Designing a nanobody against an SsgA family regulator

The target is an SsgA family protein from actinomycetes, a regulator of sporulation and cell division.

Target sequence: MTSATDFVHQPFTLWGTGDQIEVHAAFLAYGKDCPNTVEVVFTRHDGSDSCSSYLVARAVLAAGLVRPASDGTFTVGPHARPDWLIVTLPMGEQARGYYADAVVLRAFLDATAQLVPMEVAA

Starting nanobody: EVKLVESGGGLVQPGGSLRLSCAASGFTVSNYIMGWYRQTPGKQRDLVADIDNDSDIYYGDSVKGRFTISRDNTKNTVYLQMNSLKPEDTAVYYCARENFGGSGNYHYWGQGTQVTVSS

Co-folded model of the target and the binder:
């Protein structure tokens, strides 16, 4: 009963361009028990359909809506197109960059703030 | 080697037109987001227009309706047709390829071409 009302899950598609185009189904997950941390879960498309996850500070995701921000090898920042983000994920030994939807991330963070308010100071 | 060469800049009167070209080598332009940016002294480069690998196009608000980005895949070249030019369009215009990968560099840039709009 309590787990569904205490969590936020949001699909968060990551896509790329170039000669080896990648699209990943990813999710953002947040729960009240870990109020400062968001889990980014994504699939690897290497023929195994395996999943990977990464823990990132919620504050880093919020900062990334405004300017480049980093939490270890995870980075997020605004793209020059409005409402686009550039996100890098650890992909084995190398970080990989992807595009993502800023509107989705903002809506997710707003939903998490309904569960546990974010710090209001800039 | 990735290389972007802009051309077509120059001096033009208000209301005039210019066509910028960006000849690309070392990659296929249709596989990437290709864009035109502009920069005035002391400011960051601003996105003017881009065209993605699915031919979806974005224009900045200040140029929408006046500028047209296009791509010729047979020449591996991206164009910016600039009509109804205004003095505030004066800038160095850069062609860019969006960088996909693990590095921190998000763009490959050309050398830039000056566009000056003055009476």
């Amino acid at each position: 009963m309590t787990s569904a009302t205490d969590f936020v899950h949001q699909p968060f598609t990551l896509w790329g361009t170039g000669d080896q185009i990648e699209v990943h189904a990813a999710f953002l997950a947040y729960g009240k028990d870990c109020p400062n941390t968001v889990e980014v879960v994504f699939t690897r498309h290497d023929g195994s359909d395996s999943c990977s996850s990464y823990l990132v500070a919620r504050a880093v995701l919020a900062a990334g809506l405004v300017r480049p921000a980093s939490d270890g090898t995870f980075t997020v920042g605004p793209h020059a197109r409005p409402d686009w983000l550039i996100v890098t994920l650890p992909m084995g030994e190398q970080a990989r960059g992807y595009y993502a939807d800023a509107v989705v991330l903002r809506a997710f963070l707003d939903a998490t703030a309904q569960l546990v308010p974010m710090e209001v100071a800039a | 080697e990735v290389k972007l060469v802009e051309s077509g800049g120059g001096l033009v009167q208000p209301g005039g037109s210019l066509r910028l070209s960006c000849a690309a080598s070392g990659f296929t332009v249709s596989n990437y987001i290709m864009g035109w940016y502009r920069q005035t002294p002391g400011k960051q480069r601003d996105l003017v227009a881009d065209i993605d690998n699915d031919s979806d196009i974005y224009y900045g608000d200040s140029v929408k309706g006046r500028f047209t980005i296009s791509r010729d895949n047979t020449k591996n070249t991206v164009y910016l047709q600039m009509n109804s030019l205004k003095p505030e369009d004066t800038a160095v215009y850069y062609c860019a390829r969006e960088n996909f990968g693990g590095s921190g560099n998000y763009h490959y840039w050309g050398q830039g071409t000056q566009v000056t709009v003055s009476s």

The site combines a strand surface, including target W84, I86 and A95 to Y99, with two loops, G16 to I21 and H79 to P82. Numbering is sequential along each chain and follows no antibody scheme. All structures and binding changes here are computed, and none has been checked by experiment.

In the starting model, the nanobody's CDR1 lies against target G18 and D19, with binder I33 reaching target W84 and Y99. CDR2 surrounds target R81, while framework residues Y37 and L47 meet target A80. CDR3 crosses the strands, and its E98 hydrogen-bonds to target H79 and Y99. Each round mutates the parent, the best nanobody so far, and is compared with it.

1. I57V/Y58A gives a large predicted loss. In the parent, binder Y58 rests on target R81 and P82, whereas I57 only grazes R81. The variant cannot be placed reliably, but removing the aromatic ring seems the likelier cause, since alanine cannot cover the same surface.

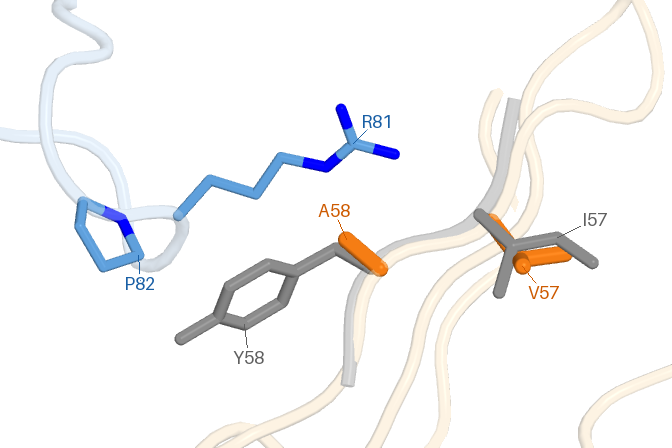
I57V/Y58A is overlaid on the parent's pose, with old side chains in gray, new ones in orange, and target R81 and P82 in blue. Only one of the repeated predictions is pictured each time, with dashes for its possible hydrogen bonds; the discussion ignores those that don't recur across predictions.

2. D56N/F100V also brings a large predicted loss, with no dependable pose. Binder D56 makes a salt bridge and a backbone hydrogen bond with target R81, and F100 lies against target T17 and G97. The pair removes a charge and shrinks a hydrophobic side chain, and this round cannot separate the effects.

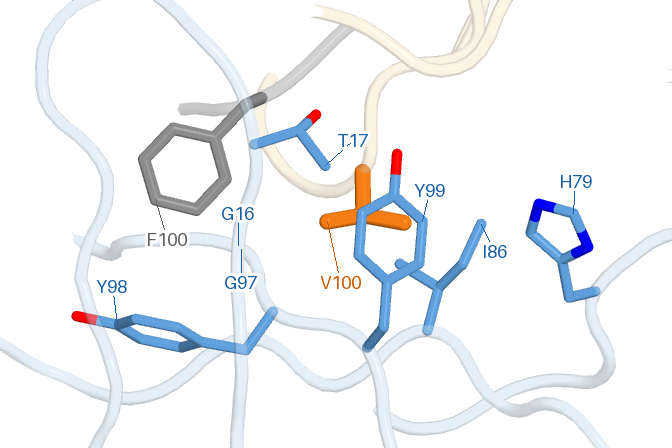
F100V is superimposed on the parent's pose near target T17, G97, Y98 and Y99.

3. With Y32R/I57W, the result is a predicted loss. Binder Y32 sits against target G18, where the absence of a side chain lets a ring approach the backbone. Arginine may cover that patch poorly, or tryptophan may be too bulky at the edge of CDR2. The modelled complex is too uncertain to say.

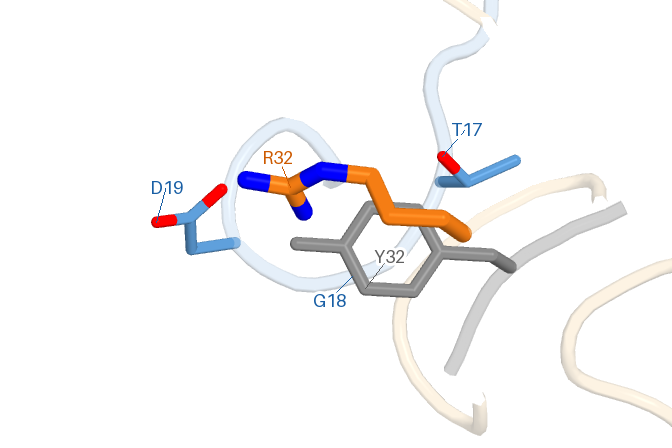
Y32R is shown beside target T17, G18 and D19.

4. Y58D/F100N produces a large predicted loss. Two binder rings, one on target R81 and P82 and the other on target T17 and G97, become small polar groups, and no clear binding mode remains. An extra negative charge near R81 apparently cannot make up for the missing packing.

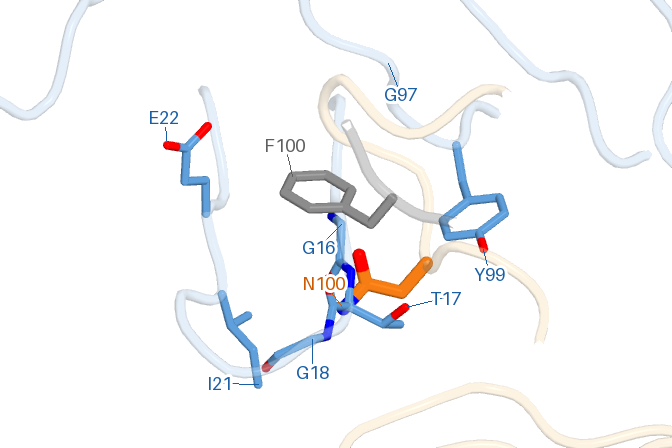
F100N is placed on the parent's pose among target G16, T17, G18, G97 and Y99.

5. D50W alone causes a large predicted loss. Binder D50 lies against target R81 and forms a salt bridge with it. Tryptophan removes the charge and adds considerable bulk, either of which could explain why the variant finds no convincing pose.

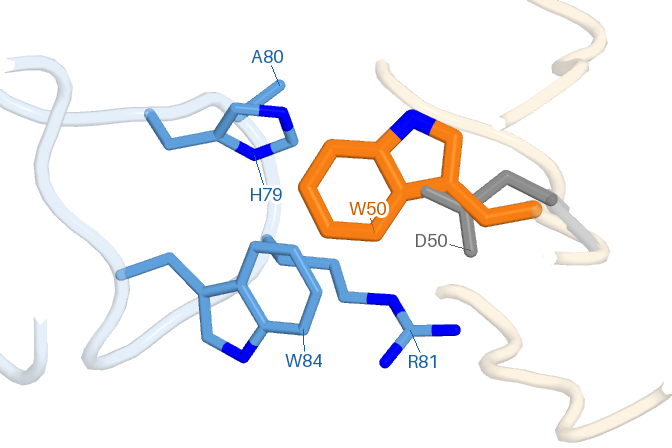
D50W is overlaid on the parent's pose with target H79, A80, R81 and W84.

6. For D50Q, the predicted loss is again large, and the placement again uncertain. Glutamine is polar and much closer to aspartate in size, but cannot form a salt bridge with target R81. This suggests that the charge at binder position 50 matters in itself.

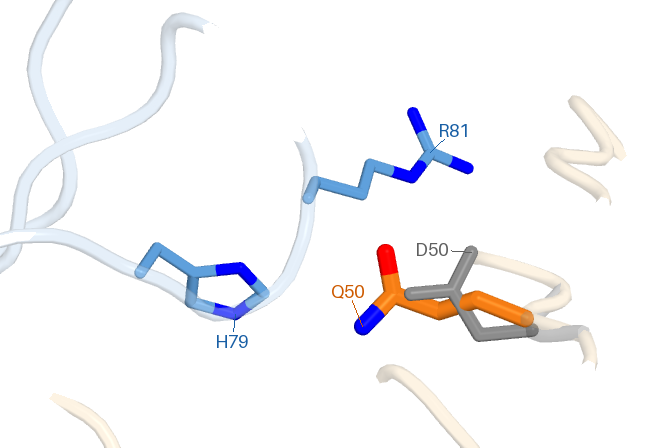
D50Q is drawn in the parent's pose next to target H79 and R81.

7. Y32E/Y58Q leads to a large predicted loss. The binder tyrosines covering target G18 and the R81 and P82 pair both give way to flexible polar chains, and the new contacts are unresolved. Lost packing is a plausible cause, and glutamate might also be repelled by target D19.

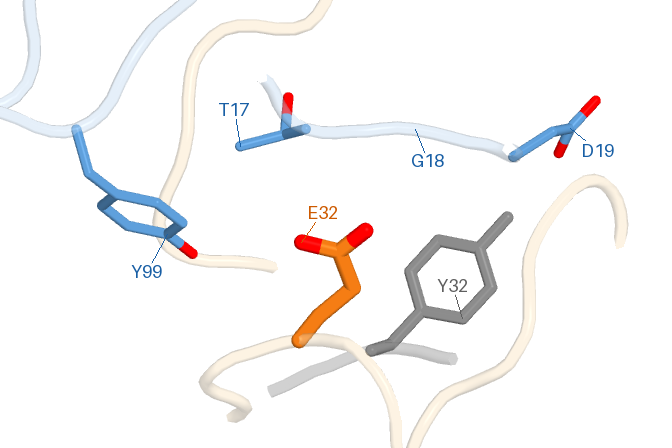
Y32E appears with target T17, G18, D19 and Y99.

8. Y106N comes out as a predicted loss. Binder Y106 leans on target I86, a hydrophobic strand residue. The variant has no trustworthy pose, but a short polar amide is probably a poorer partner for isoleucine. The starting nanobody is still the parent.

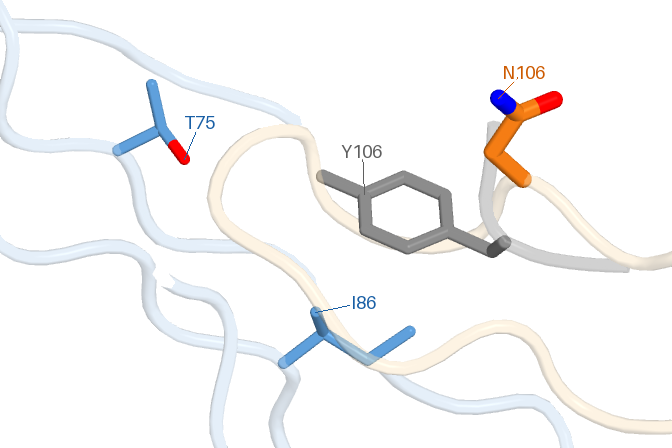
Y106N is superimposed on the parent's pose near target T75 and I86.

9. I33L/G102Q gives a predicted gain and becomes the parent. Binder L33 keeps the contact with target Y99 but drops the one with W84. Q102 has no persistent partner, whereas the glycine made a backbone hydrogen bond to target A95, and binder D50 loses its packing against target R81. These changes do not explain the gain, and neither mutation can be credited alone.

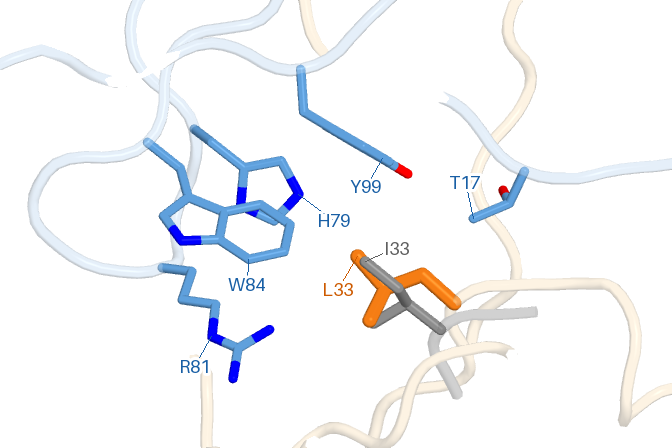
I33L is shown among target T17, H79, R81, W84 and Y99.

10. I57K/F100V adds a predicted gain, and both mutations are carried forward. In this parent, binder F100 covers target G97, Y98 and Y99, and valine retains those contacts. Position 57 still only brushes target R81, and binder Y37 leaves target A80, so the source of the gain is unclear. Position 100 evidently can do without a ring, which casts suspicion on D56N in round 2, although the background differed.

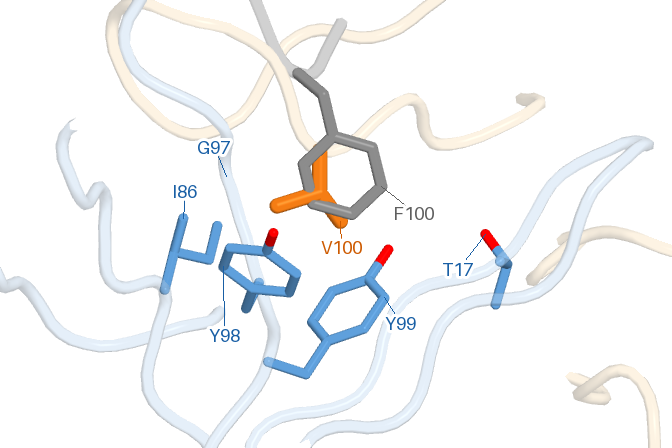
F100V is shown with target T17, I86, G97, Y98 and Y99.

11. L33T/V100D results in a large predicted loss, with no reliable pose. Binder L33 and V100 both touch target Y99, and V100 also meets G97 and Y98. Putting a hydroxyl and a carboxylate there probably costs hydrophobic contact and requires stripping water from polar groups.

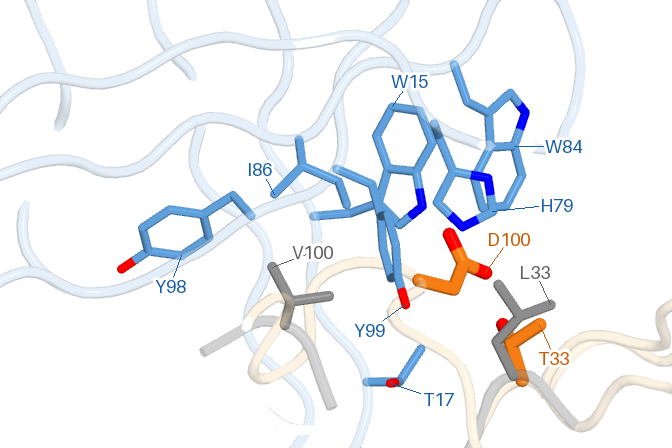
L33T/V100D is overlaid on the parent's pose near target W84, I86, Y98 and Y99.

12. L33Q by itself is enough for a large predicted loss. The variant cannot be positioned with confidence, but glutamine is roughly leucine's size, so polarity is the likely problem. Binder position 33 seems to need a hydrophobic side chain beside target Y99 and W84.

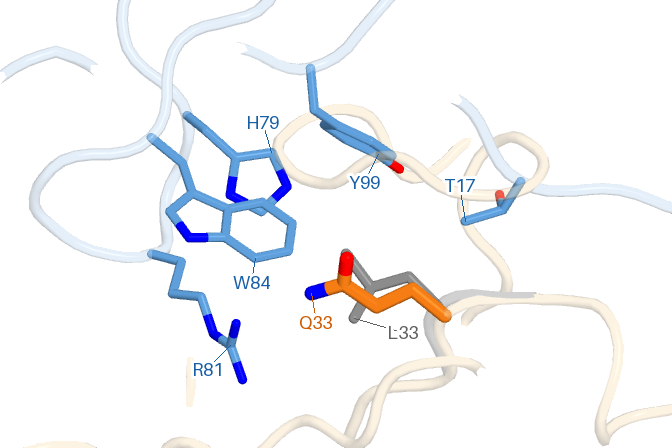
L33Q is placed on the parent's pose with target H79, R81, W84 and Y99.

13. Y32N/K57D yields a predicted loss. Binder N32 only skims target G18 and D19, where tyrosine lay firmly on G18. D57 stays as peripheral to target R81 as lysine was, gaining no salt bridge despite its charge. The missing ring is the more visible explanation, though it is not isolated.

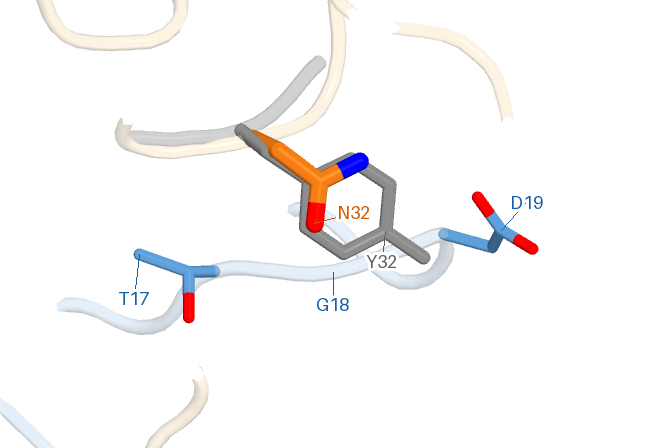
Y32N is drawn beside target T17, G18 and D19.

14. For N31F/D50N, a large loss is predicted, and the pose is uncertain. Binder N31 fits against target G18 and D19, with a main-chain hydrogen bond to G18 that a bulky ring might disturb. D50 both touches and pairs with target R81 in this parent, and asparagine removes its charge. That agrees with rounds 5 and 6, though either mutation could contribute.

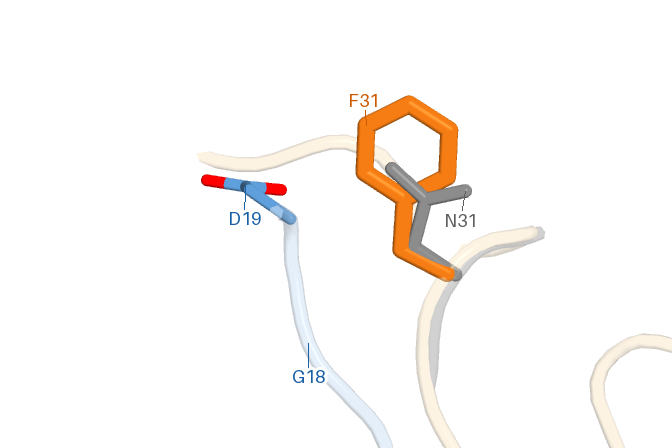
N31F is superimposed on the parent's pose by target G18 and D19.

15. N99D delivers a large predicted gain and joins the parent. Binder N99 has no lasting target contact, and D99 only grazes target Y99. Nearby, however, binder G101 gains a backbone-to-backbone hydrogen bond with target G97, while binder L33 and L47 lose their packing on target Y99 and R81, respectively. The effect may be indirect, with aspartate favoring a CDR3 conformation that pairs with the target strand.

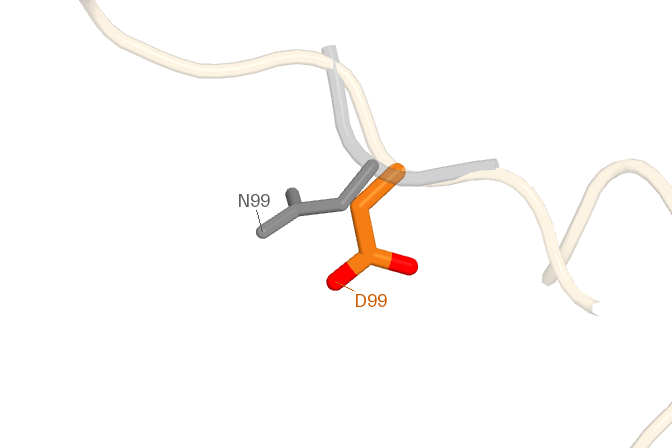
N99D is shown with no target residue close enough to be drawn.

16. V100T gives a large predicted loss. Threonine keeps contact with target Y99 but leaves G97 and Y98, instead touching G16 and hydrogen-bonding to the T17 backbone. Binder L33 also regains target Y99. Valine and threonine have nearly the same shape, so the hydroxyl seems to draw this residue off the strand, and the new hydrogen bond does not compensate.

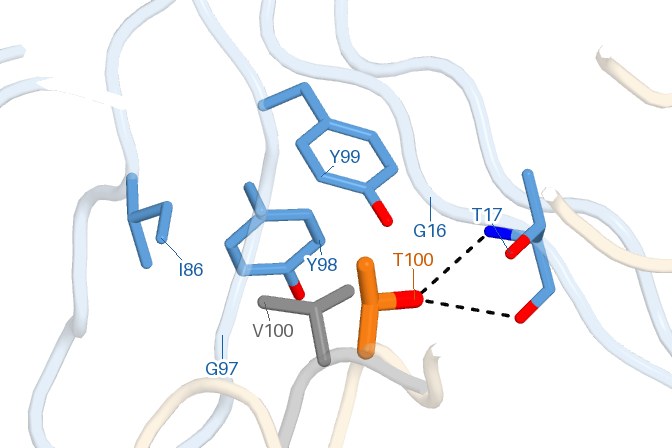
V100T appears with target G16, T17, G97, Y98 and Y99.

17. Y32L/I51L brings a large predicted loss. Binder L32 makes only glancing contact with target T17 and G18, and position 51 remains marginal to target R81. Binder Y37 and L47 recover contacts with target A80 and R81, but binder N53 leaves target I21 and the G101 hydrogen bond to target G97 disappears. The nanobody may be shifting toward one loop at the expense of the rest of the site, through either mutation.

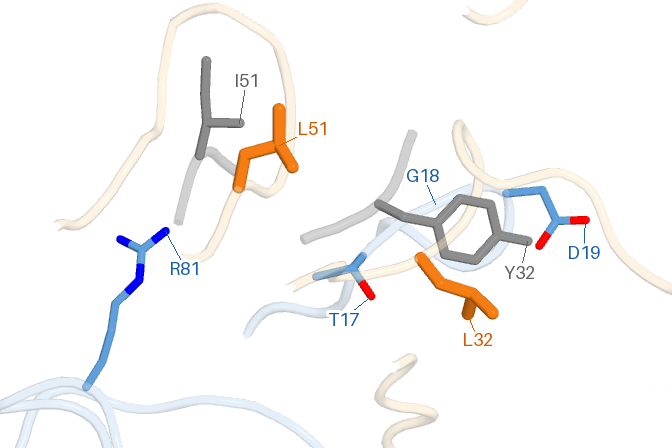
Y32L/I51L is shown with target T17, G18, D19 and R81.

The best design is the one from round 15, I33L/I57K/N99D/F100V/G102Q. It has a confidently modelled interface and a large predicted gain over the start.

Final nanobody: EVKLVESGGGLVQPGGSLRLSCAASGFTVSNYLMGWYRQTPGKQRDLVADIDNDSDKYYGDSVKGRFTISRDNTKNTVYLQMNSLKPEDTAVYYCAREDVGQSGNYHYWGQGTQVTVSS

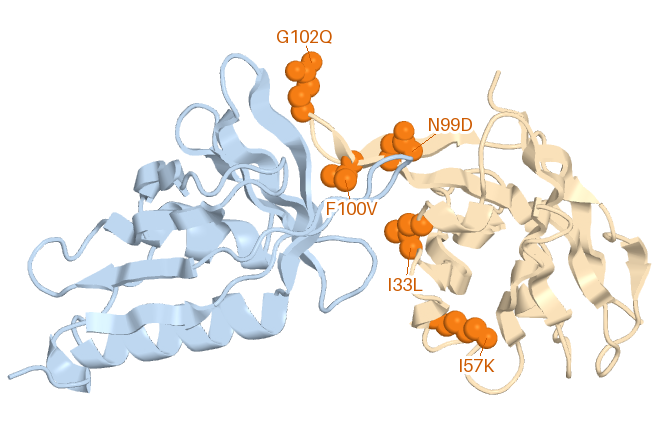
The final complex has the target in pale blue, the nanobody in pale orange, and side chains that differ from the start as orange spheres.

The predictions favor a binder that holds both loops and the strands together. Around target R81, they favor aspartates at binder 50 and 56 for salt bridges and an aromatic ring at 58, with the firmest evidence for D50. At target G18, they favor keeping binder N31 with its backbone hydrogen bond and Y32 with its flat ring, although these were changed only alongside other mutations.

On the strands, the preference is for hydrophobic side chains: binder L33 against target W84, and V100 against target G97 to Y99. Aspartate at binder 99 is strongly favored, possibly because it supports the backbone bond from binder G101 to target G97. Binder E98 keeps its hydrogen bonds to target H79 and Y99 but was never varied. Tyrosine is preferred to asparagine at binder 106, even though N105 is the residue touching target I86 in the final model.

The predictions argue against neutralizing binder D50, putting polar side chains at 33 or 100, and stripping the rings from 32 and 58. They also disfavor gaining contacts on a target loop at the cost of CDR3's hold on the strand.